The starting design is a 118-residue nanobody against a Vibrio ABC-type transport auxiliary lipoprotein component domain-containing protein, and it sits across a helix and a neighboring strand of that target. All structures and binding effects described here are computed, not measured.

Target sequence: MRKLFISLVMSVGLLGCATPTDGTNSYLLPESTMNKPIFKVKTRVELPDYLDTIGIAYRKSENELVSARKHVWAENLEGLLEERINSSNAKESADKELTITFEQFNGSYTGNAEVKGTWVLMGKGDTEISRSTFDIKVPLKADGYEALVQALGEGLDEALLYIQTEVR

Starting binder sequence: QVQLVETGGGLVQAGGSLRLSCATSGFIISLYTPGWYRQAPGKERELVASIRLTGSTDYADSVKGRFTISRDNAKNTISLEMNSLKPDDTAVYYCNIRAVRSGQPDNWGQGTQVTVSS

Predicted starting complex, target first:
């Protein structure tokens, strides 16, 4: 009992020593405000090198990007995006494939989330059917990374609705 | 070329209401993010309200709870319902649309005058 009490106190103390200064916050993408499948084709996501990391990206100035050390995606960002984008309706027999290549998926010193990229629809034999771009800025509604993650989710949903209109 | 035509401006007494409408042509409105801006004499143009493809809205703090933006994609129209108008709301109101696609120019209407008398 006395040794268990000392161990319990040490365990509580160690749990209490998980200080805010050492904590890492992990983030999921917010649930979509849309309630239906987005695409009926297999969709792939491509990310630039600076987004091929778990740290949430932030643009500090016109030309400087950083990756947060203590605010990270819960998984690899490509996987989070692909899971969000690919519906249960990806058809086995589909002869089309959509590739979405992100250029930006970051916070910004301008107070916005930035969601920018290119989409390409490919058909049989690697034939390009169509392509276009998206460039979306969503103002943050508050300070901090939770507000950034919400704004990034909003920008992602807006991009997907736009692409859905174009792709048909 | 795309065209935007604002209607519904005019003179109204404080506490009154107006409904602005923006008819759009030459494009598919569901590919754009519309907004309403205003500019008083000697002041910078400011965002009043915007509505995204997702349906999410943003309002200037000075108009929250009094103004409502809406869009009708089938009719290619964007509306601003303005209630509890104040003299400080006096300005030229502009309809704007911004393409989601990169590298497209912003599109502006000619503006409609709103004057709120005390």
């Amino acid at each position: 009992m006395r040794k268990l009490f000392i161990s319990l106190v040490m365990s509580v103390g160690l749990l209490g020593c998980a200080t805010p200064t050492d904590g890492t916050n992990s983030y999921l993408l917010p649930e979509s405000t849309m309630n239906k499948p987005i695409f009926k084709v297999k969709t792939r996501v491509e990310l630039p090198d600076y987004l091929d990391t778990i740290g949430i990206a932030y643009r500090k100035s016109e030309n400087e990007l950083v990756s947060a050390r203590k605010h990270v995606w819960a998984e690899n960002l490509e996987g989070l995006l692909e899971e969000r984008i690919n519906s249960s309706n990806a058809k086995e027999s589909a002869d089309k494939e959509l590739t979405i290549t992100f250029e930006q998926f970051n916070g910004s010193y301008t107070g916005n989330a930035e969601v920018k990229g290119t989409w390409v629809l490919m058909g049989k034999g690697d034939t390009e059917i169509s392509r276009s771009t998206f460039d979306i800025k969503v103002p943050l509604k508050a300070d901090g990374y939770e507000a950034l993650v919400q704004a990034l989710g909003e920008g992602l949903d807006e991009a997907l609705l736009y692409i859905q209109t174009e792709v048909r | 070329q795309v065209q935007l035509v604002e209607t519904g401006g005019g003179l109204v007494q404080a506490g009154g209401s107006l409904r602005l409408s923006c008819a759009t042509s030459g494009f598919i409105i569901s590919l754009y993010t519309p907004g309403w801006y205003r500019q008083a004499p000697g002041k910078e143009r400011e965002l009043v309200a915007s509505i995204r493809l997702t349906g999410s809205t943003d309002y200037a703090d000075s108009v929250k709870g009094r103004f409502t933006i809406s869009r009708d994609n089938a009719k290619n129209t964007i509306s601003l319902e303005m209630n509890s108008l104040k003299p400080d709301d006096t300005a030229v109101y502009y309809c704007n649309i911004r393409a989601v696609r990169s590298g497209q120019p912003d599109n502006w209407g000619q503006g409609t005058q709103v004057t709120v008398s005390s």

Numbering is sequential along each chain, not by an antibody scheme. The binder's CDR1 and CDR2 loops face the target helix from Glu154 to Glu166, with binder Arg52 forming a salt bridge to Glu158. CDR3 lies along the target strand around Asp135. Both chains start with a Thr33.

## Trial 1: Positions 54 and 56

In CDR2, threonine 54 goes to histidine and serine 56 to tyrosine. Thr54 hydrogen-bonds to target Glu154 and rests against Asp157 and Glu158, while Ser56 grazes Lys141 and Glu154. If these edits are made, predicted binding is likely to be far poorer. The variant cannot be placed reliably. Two rings may crowd a site that holds small side chains, though either could be responsible.

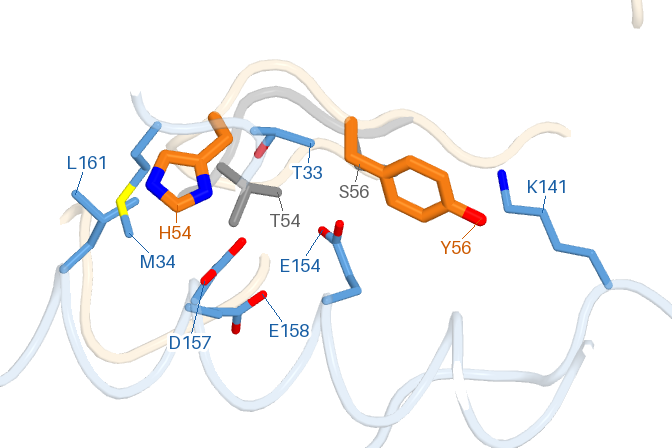
Threonine 54 to histidine and serine 56 to tyrosine, overlaid on the earlier pose, with old side chains gray, new ones orange and target residues, including Glu154, Asp157 and Glu158, blue. Throughout, dashed lines are the polar contacts of just the one model drawn; the description keeps to bonds found in a majority of the models.

## Trial 2: Positions 54 and 101

Threonine 54, bonded to target Glu154, goes to serine, and arginine 101 in CDR3 to phenylalanine. Arg101 hydrogen-bonds to target Ser132 and forms a salt bridge with Glu166. The predicted call: far worse. No dependable pose emerges. Losing the threonine's methyl group or the arginine's charge could each be costly.

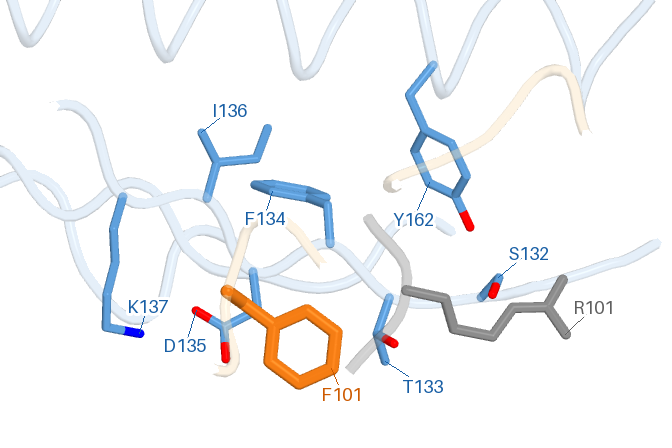
Arginine 101 to phenylalanine, overlaid on the earlier pose near target Ser132, Phe134 and Tyr162.

## Trial 3: Positions 33 and 100

Binder threonine 33, which hydrogen-bonds from CDR1 to target Glu158, goes to serine, and valine 100 in CDR3 to phenylalanine. Val100 nestles among target Phe134, Ile136 and Tyr162 and pairs backbones with Asp135. Modeling suggests that these edits greatly loosen binding. The binder's position becomes uncertain, perhaps because the ring is too large for valine's niche.

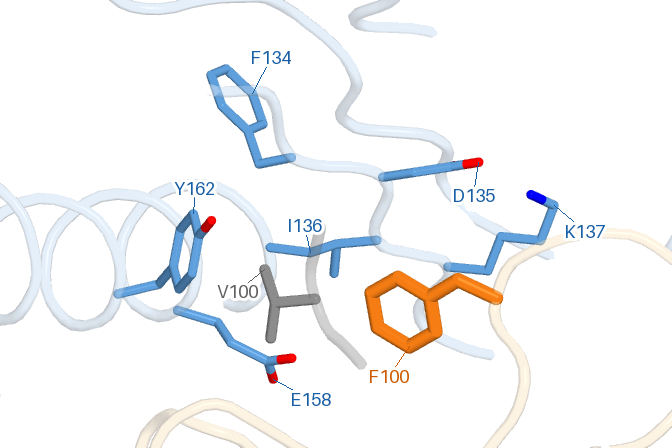
Valine 100 to phenylalanine, overlaid on the earlier pose near target Phe134, Ile136 and Tyr162.

## Trial 4: Position 102

Serine 102 in CDR3 goes to valine. The serine makes a backbone hydrogen bond to target Thr33's distant chain-mate Thr133 and leans on Asp135. The edit seems to diminish predicted affinity sharply, leaving no convincing complex. A branched, nonpolar side chain may fit poorly this close to the target strand.

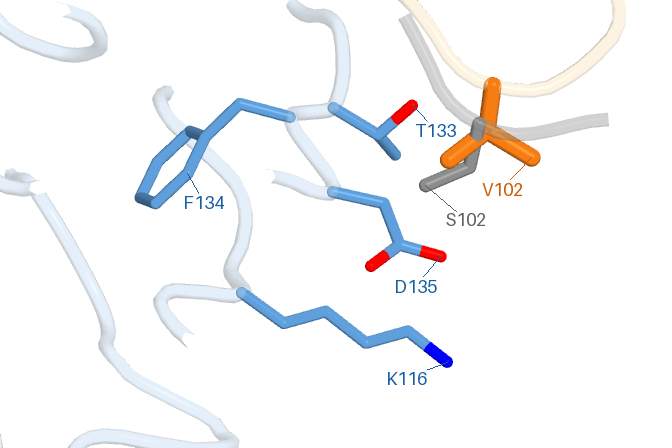
Serine 102 to valine, beside target Thr133 and Asp135.

## Trial 5: Positions 31 and 101

Leucine 31 in CDR1 goes to arginine, and arginine 101 to leucine. Leu31 lies against target Tyr162, Thr165 and Glu166, while Arg101 reaches Ser132 and Glu166. Following this exchange, predicted binding is greatly reduced, and the pose is unresolved. A positive charge in CDR1 apparently does not substitute for one in CDR3.

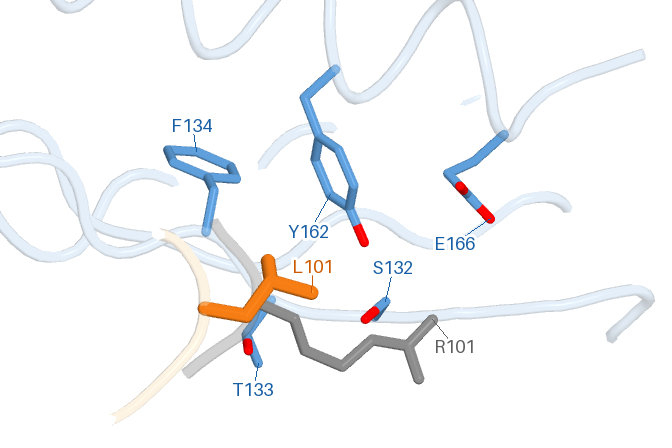
Arginine 101 to leucine, near target Ser132, Tyr162 and Glu166.

## Trial 6: Position 99

Alanine 99, a CDR3 residue with no lasting target contact, goes to serine. Versus the best design so far, the variant is predicted to bind better, and the edit is kept. Ser99 has no stable contact either. However, binder Leu53 gains a backbone hydrogen bond to target Glu158, and Arg101 now touches and hydrogen-bonds to target Tyr162, which binder Leu31 releases. The benefit is probably indirect, through loop shape.

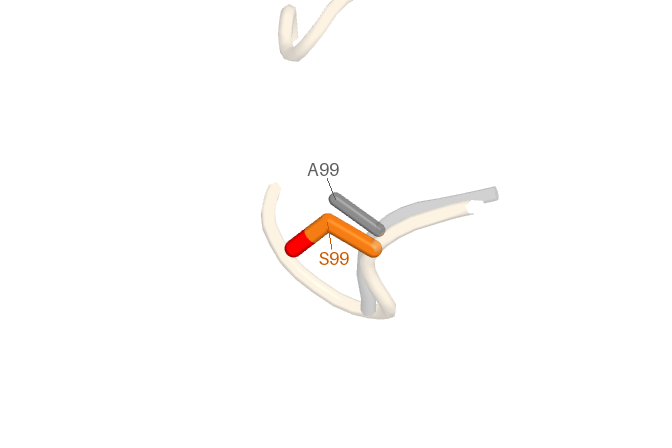
Alanine 99 to serine, with no target residue close enough to draw.

## Trial 7: Positions 53 and 58

In CDR2, leucine 53 goes to valine and aspartate 58 to tyrosine. Leu53 sits against target Glu158 and Tyr162, and Asp58 brushes Pro139. If these edits are made, binding is expected to be poorer. Val53 touches target Glu158 and Leu161 but lacks the backbone bond, and Tyr58 rests on Pro139. Binder Ser56 gains hydrogen bonds, but Leu31, Arg52 and Thr54 lose some packing against the helix, which may outweigh the gains.

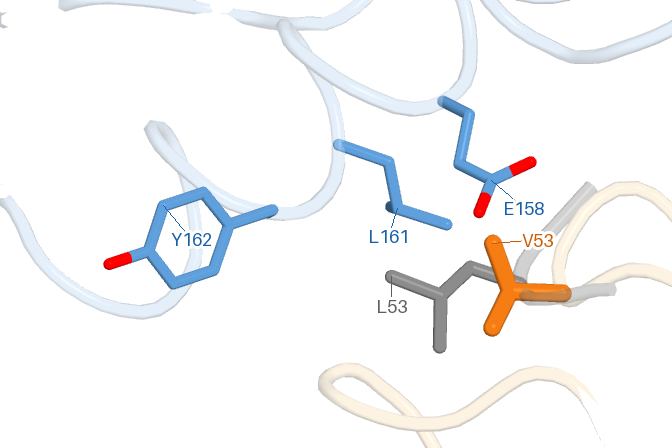
Leucine 53 to valine, near target Glu158, Leu161 and Tyr162.

## Trial 8: Position 58

Aspartate 58, just within reach of target Pro139, goes to asparagine. The computed call: worse. Asn58 holds no consistent target contact, and so small a change in contacts does not explain the result.

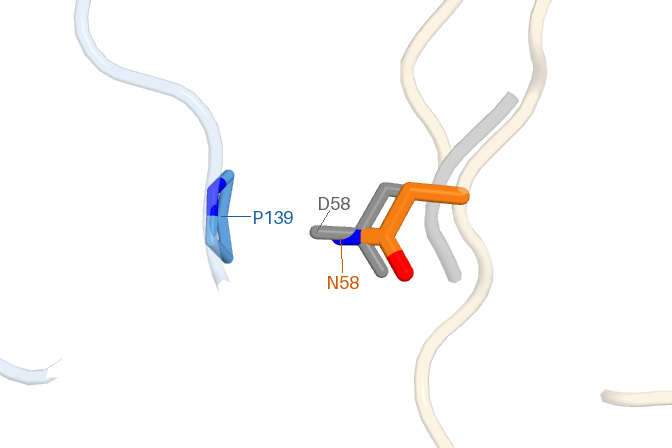
Aspartate 58 to asparagine, near target Pro139.

## Trial 9: Positions 33 and 102

Binder threonine 33 and serine 102 both go to glycine. The threonine now only skims target Glu158, while the serine keeps its backbone bond to Thr133. The model suggests that this pair loosens binding greatly versus the best design so far. No reliable arrangement is found, possibly because glycines make the loops too flexible.

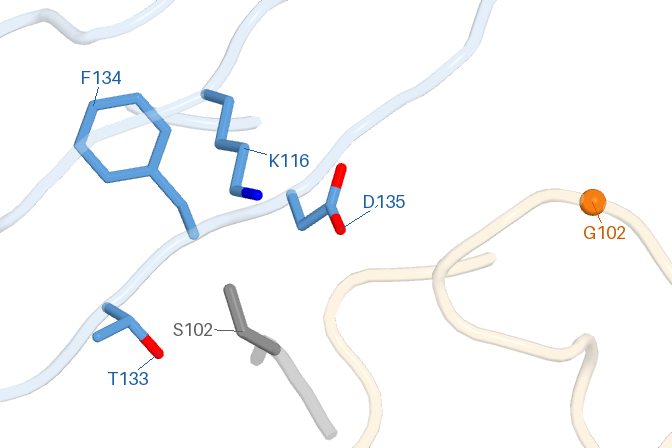
Serine 102 to glycine, overlaid on the earlier pose near target Thr133 and Asp135.

## Trial 10: Positions 30 and 31

In CDR1, serine 30 goes to alanine and leucine 31 to glutamine. Ser30 has no regular partner, and Leu31 rests on target Thr165. The pair seems to enhance predicted affinity and is carried forward. Ala30 grazes target Thr165, while Gln31 lies against Tyr162 and Thr165 and hydrogen-bonds to Thr165 and Glu166. Binder Leu53 gains contact with target Leu161, although Arg101 loses its hydrogen bond to Tyr162 and its salt bridge to Glu166. Glutamine's amide plausibly suits this polar stretch of helix, but neither edit is tested alone.

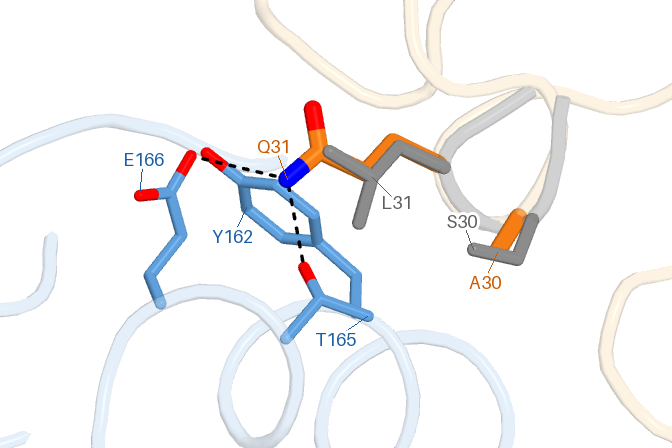
Leucine 31 to glutamine and serine 30 to alanine, beside target Tyr162, Thr165 and Glu166.

## Trial 11: Positions 53 and 100

Leucine 53 goes to lysine and valine 100 to asparagine. Both touch target Glu158 and Tyr162, with the leucine also on Leu161 and the valine on Ile136. Following these edits, computed binding is greatly reduced. The binder finds no settled position, probably because polar groups are poor covers for these hydrophobic surfaces.

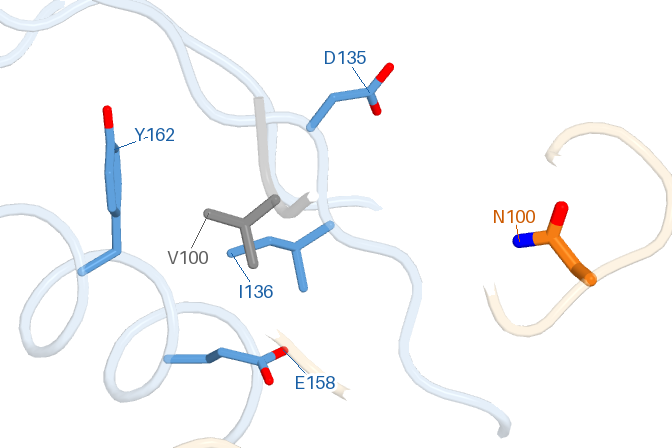
Valine 100 to asparagine, overlaid on the earlier pose near target Ile136 and Tyr162.

## Trial 12: Positions 33 and 53

Binder threonine 33 and leucine 53 both go to isoleucine. The threonine is again hydrogen-bonded to target Glu158, and the leucine covers Glu158, Leu161 and Tyr162. Versus the best design so far, this variant is predicted to bind better, and both edits stay. Ile33 presses against target Glu158. Ile53 keeps the backbone bond and its contacts with Glu158 and Leu161, but leaves Tyr162. Glutamate's side chain has a nonpolar stem, which the isoleucines may cover well.

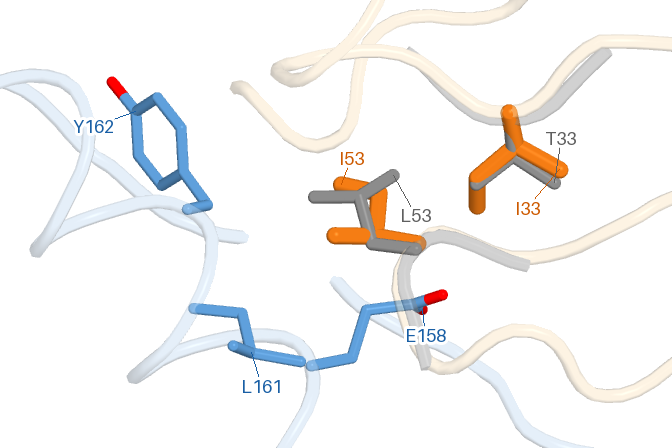
Leucine 53 and threonine 33 to isoleucine, near target Glu158, Leu161 and Tyr162.

## Trial 13: Positions 33 and 57

Isoleucine 33, resting on target Glu158, goes to leucine. Threonine 57 in CDR2, lightly touching target Lys141, goes to proline. If both edits are made, binding is expected to be far poorer. Leu33 hardly reaches Glu158, Pro57 has no lasting contact, and binder Gln31 and Thr54 lose packing along the helix. Leucine's different branching or proline's constrained backbone could be the cause.

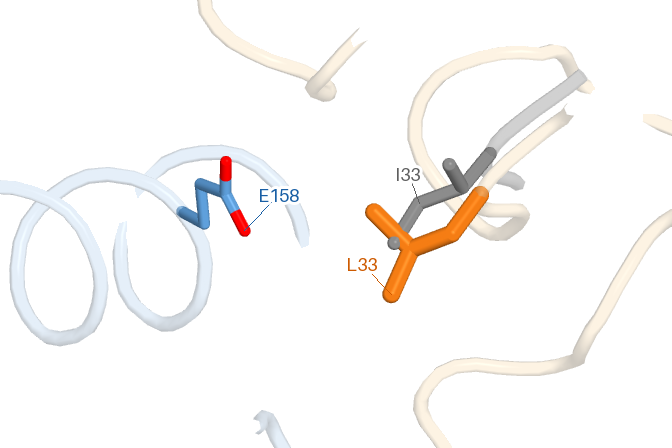
Isoleucine 33 to leucine, beside target Glu158.

## Trial 14: Position 53

Isoleucine 53, against target Glu158 and Leu161, returns to leucine. The predicted call: no real difference, so isoleucine stays. Leu53 regains target Tyr162, and binder Val100 adds contact with Glu158. Either side chain seems to serve here, which points to Ile33 as the source of the gain in trial 12.

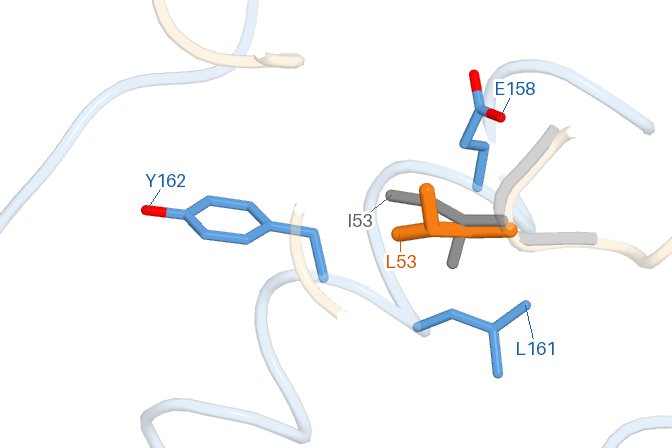
Isoleucine 53 to leucine, near target Glu158, Leu161 and Tyr162.

## Trial 15: Positions 57 and 101

Threonine 57 goes to isoleucine and arginine 101 to lysine. Thr57 brushes target Lys141, and Arg101 lies on Tyr162. The modeled complex suggests that these edits loosen binding greatly. Ile57 makes no stable contact, and Lys101 still meets Tyr162. Binder Gln31 loses its hold on target Thr165, which Ala30 now rests against. Keeping the charge at 101 may not be enough, though the edit at 57 could also be responsible.

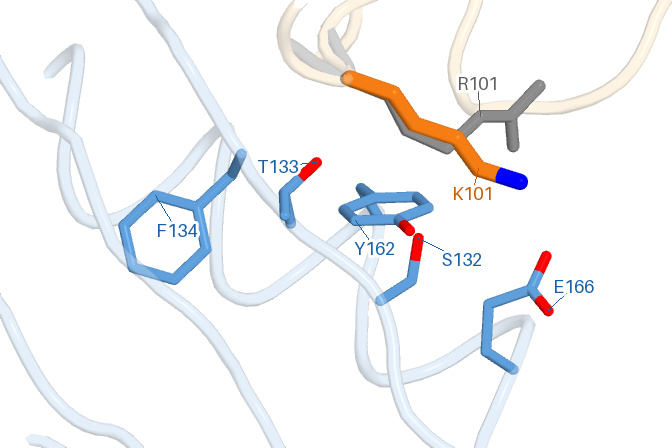
Arginine 101 to lysine, near target Phe134, Tyr162 and Glu166.

## Trial 16: Positions 52 and 102

Arginine 52 in CDR2 and serine 102 both go to threonine. Besides its salt bridge to target Glu158, Arg52 touches Val138 and hydrogen-bonds to the Lys137 backbone. Ser102 bonds to target Thr133. The pair seems to diminish predicted affinity severely, and no trustworthy pose remains. Threonine is probably too short to replace arginine's links, and it brings a branch to position 102, as valine does in trial 4.

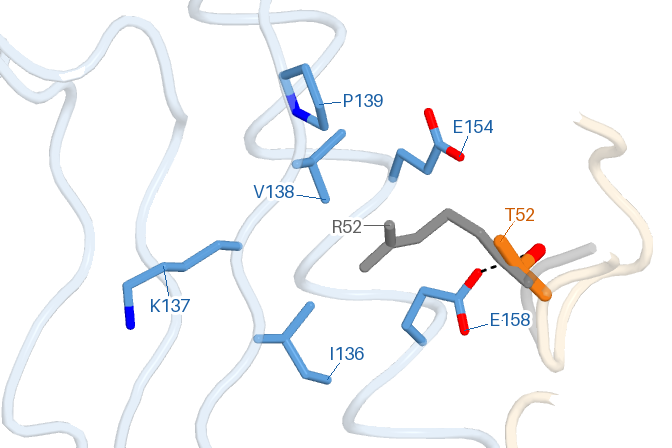
Arginine 52 to threonine, near target Lys137, Val138 and Glu158.

## Trial 17: Position 101

Arginine 101, lying on target Tyr162, goes to methionine. Following this edit, predicted binding is greatly reduced. Met101 still touches Tyr162, and binder Arg52 and Ser102 gain contacts. However, Ile33 loses its packing and Ile53 its backbone bond with target Glu158, and Ser56 loses a hydrogen bond to target Glu154. Arginine's broad, charged tip may help seat the whole binder, even without a persistent salt bridge.

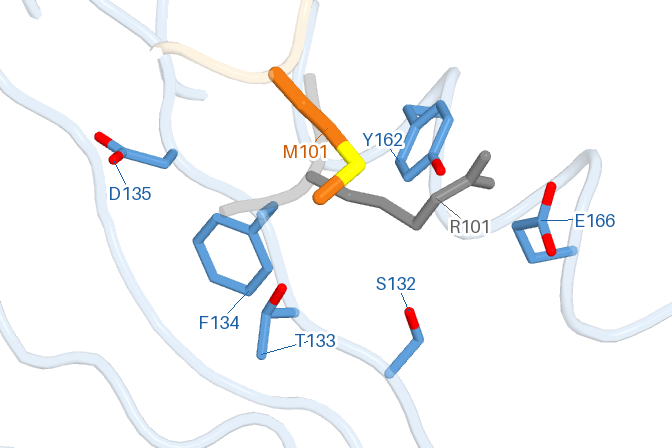
Arginine 101 to methionine, near target Phe134, Tyr162 and Glu166.

## What the predictions favor

The best design overall comes from trial 12 and is predicted to bind far better than the start, in a confidently modeled pose. It carries serine 30 to alanine, leucine 31 to glutamine, threonine 33 to isoleucine, leucine 53 to isoleucine and alanine 99 to serine.

Final binder sequence: QVQLVETGGGLVQAGGSLRLSCATSGFIIAQYIPGWYRQAPGKERELVASIRITGSTDYADSVKGRFTISRDNAKNTISLEMNSLKPDDTAVYYCNIRSVRSGQPDNWGQGTQVTVSS

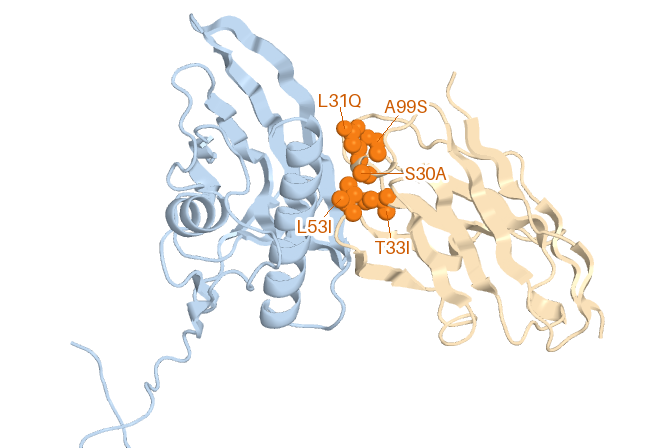
The final complex, with the target pale blue, the binder pale orange and side chains that differ from the start as orange spheres.

Along the helix, the predictions favor surrounding target Glu158 with binder Arg52 for its charge, Ile33 for packing, and isoleucine or leucine at 53, which also reaches target Leu161. Small hydroxyl residues at binder positions 54 and 56 suit target Glu154, while Gln31, accompanied by Ala30, suits target Thr165 and Glu166.

In CDR3, they favor a compact hydrophobic Val100 between target Ile136 and Tyr162, arginine at 101, and serines at 99 and 102, preserving the backbone bonds to target Thr133 and Asp135.

The clearest binder edits to avoid, each tested alone, are valine at 102, methionine at 101 and, less severely, asparagine at 58. Paired edits argue more tentatively against rings at 54 and 56, bulky or polar residues at 100, lysine or valine at 53, glycines at 33 and 102, and replacing Arg52 or Thr57.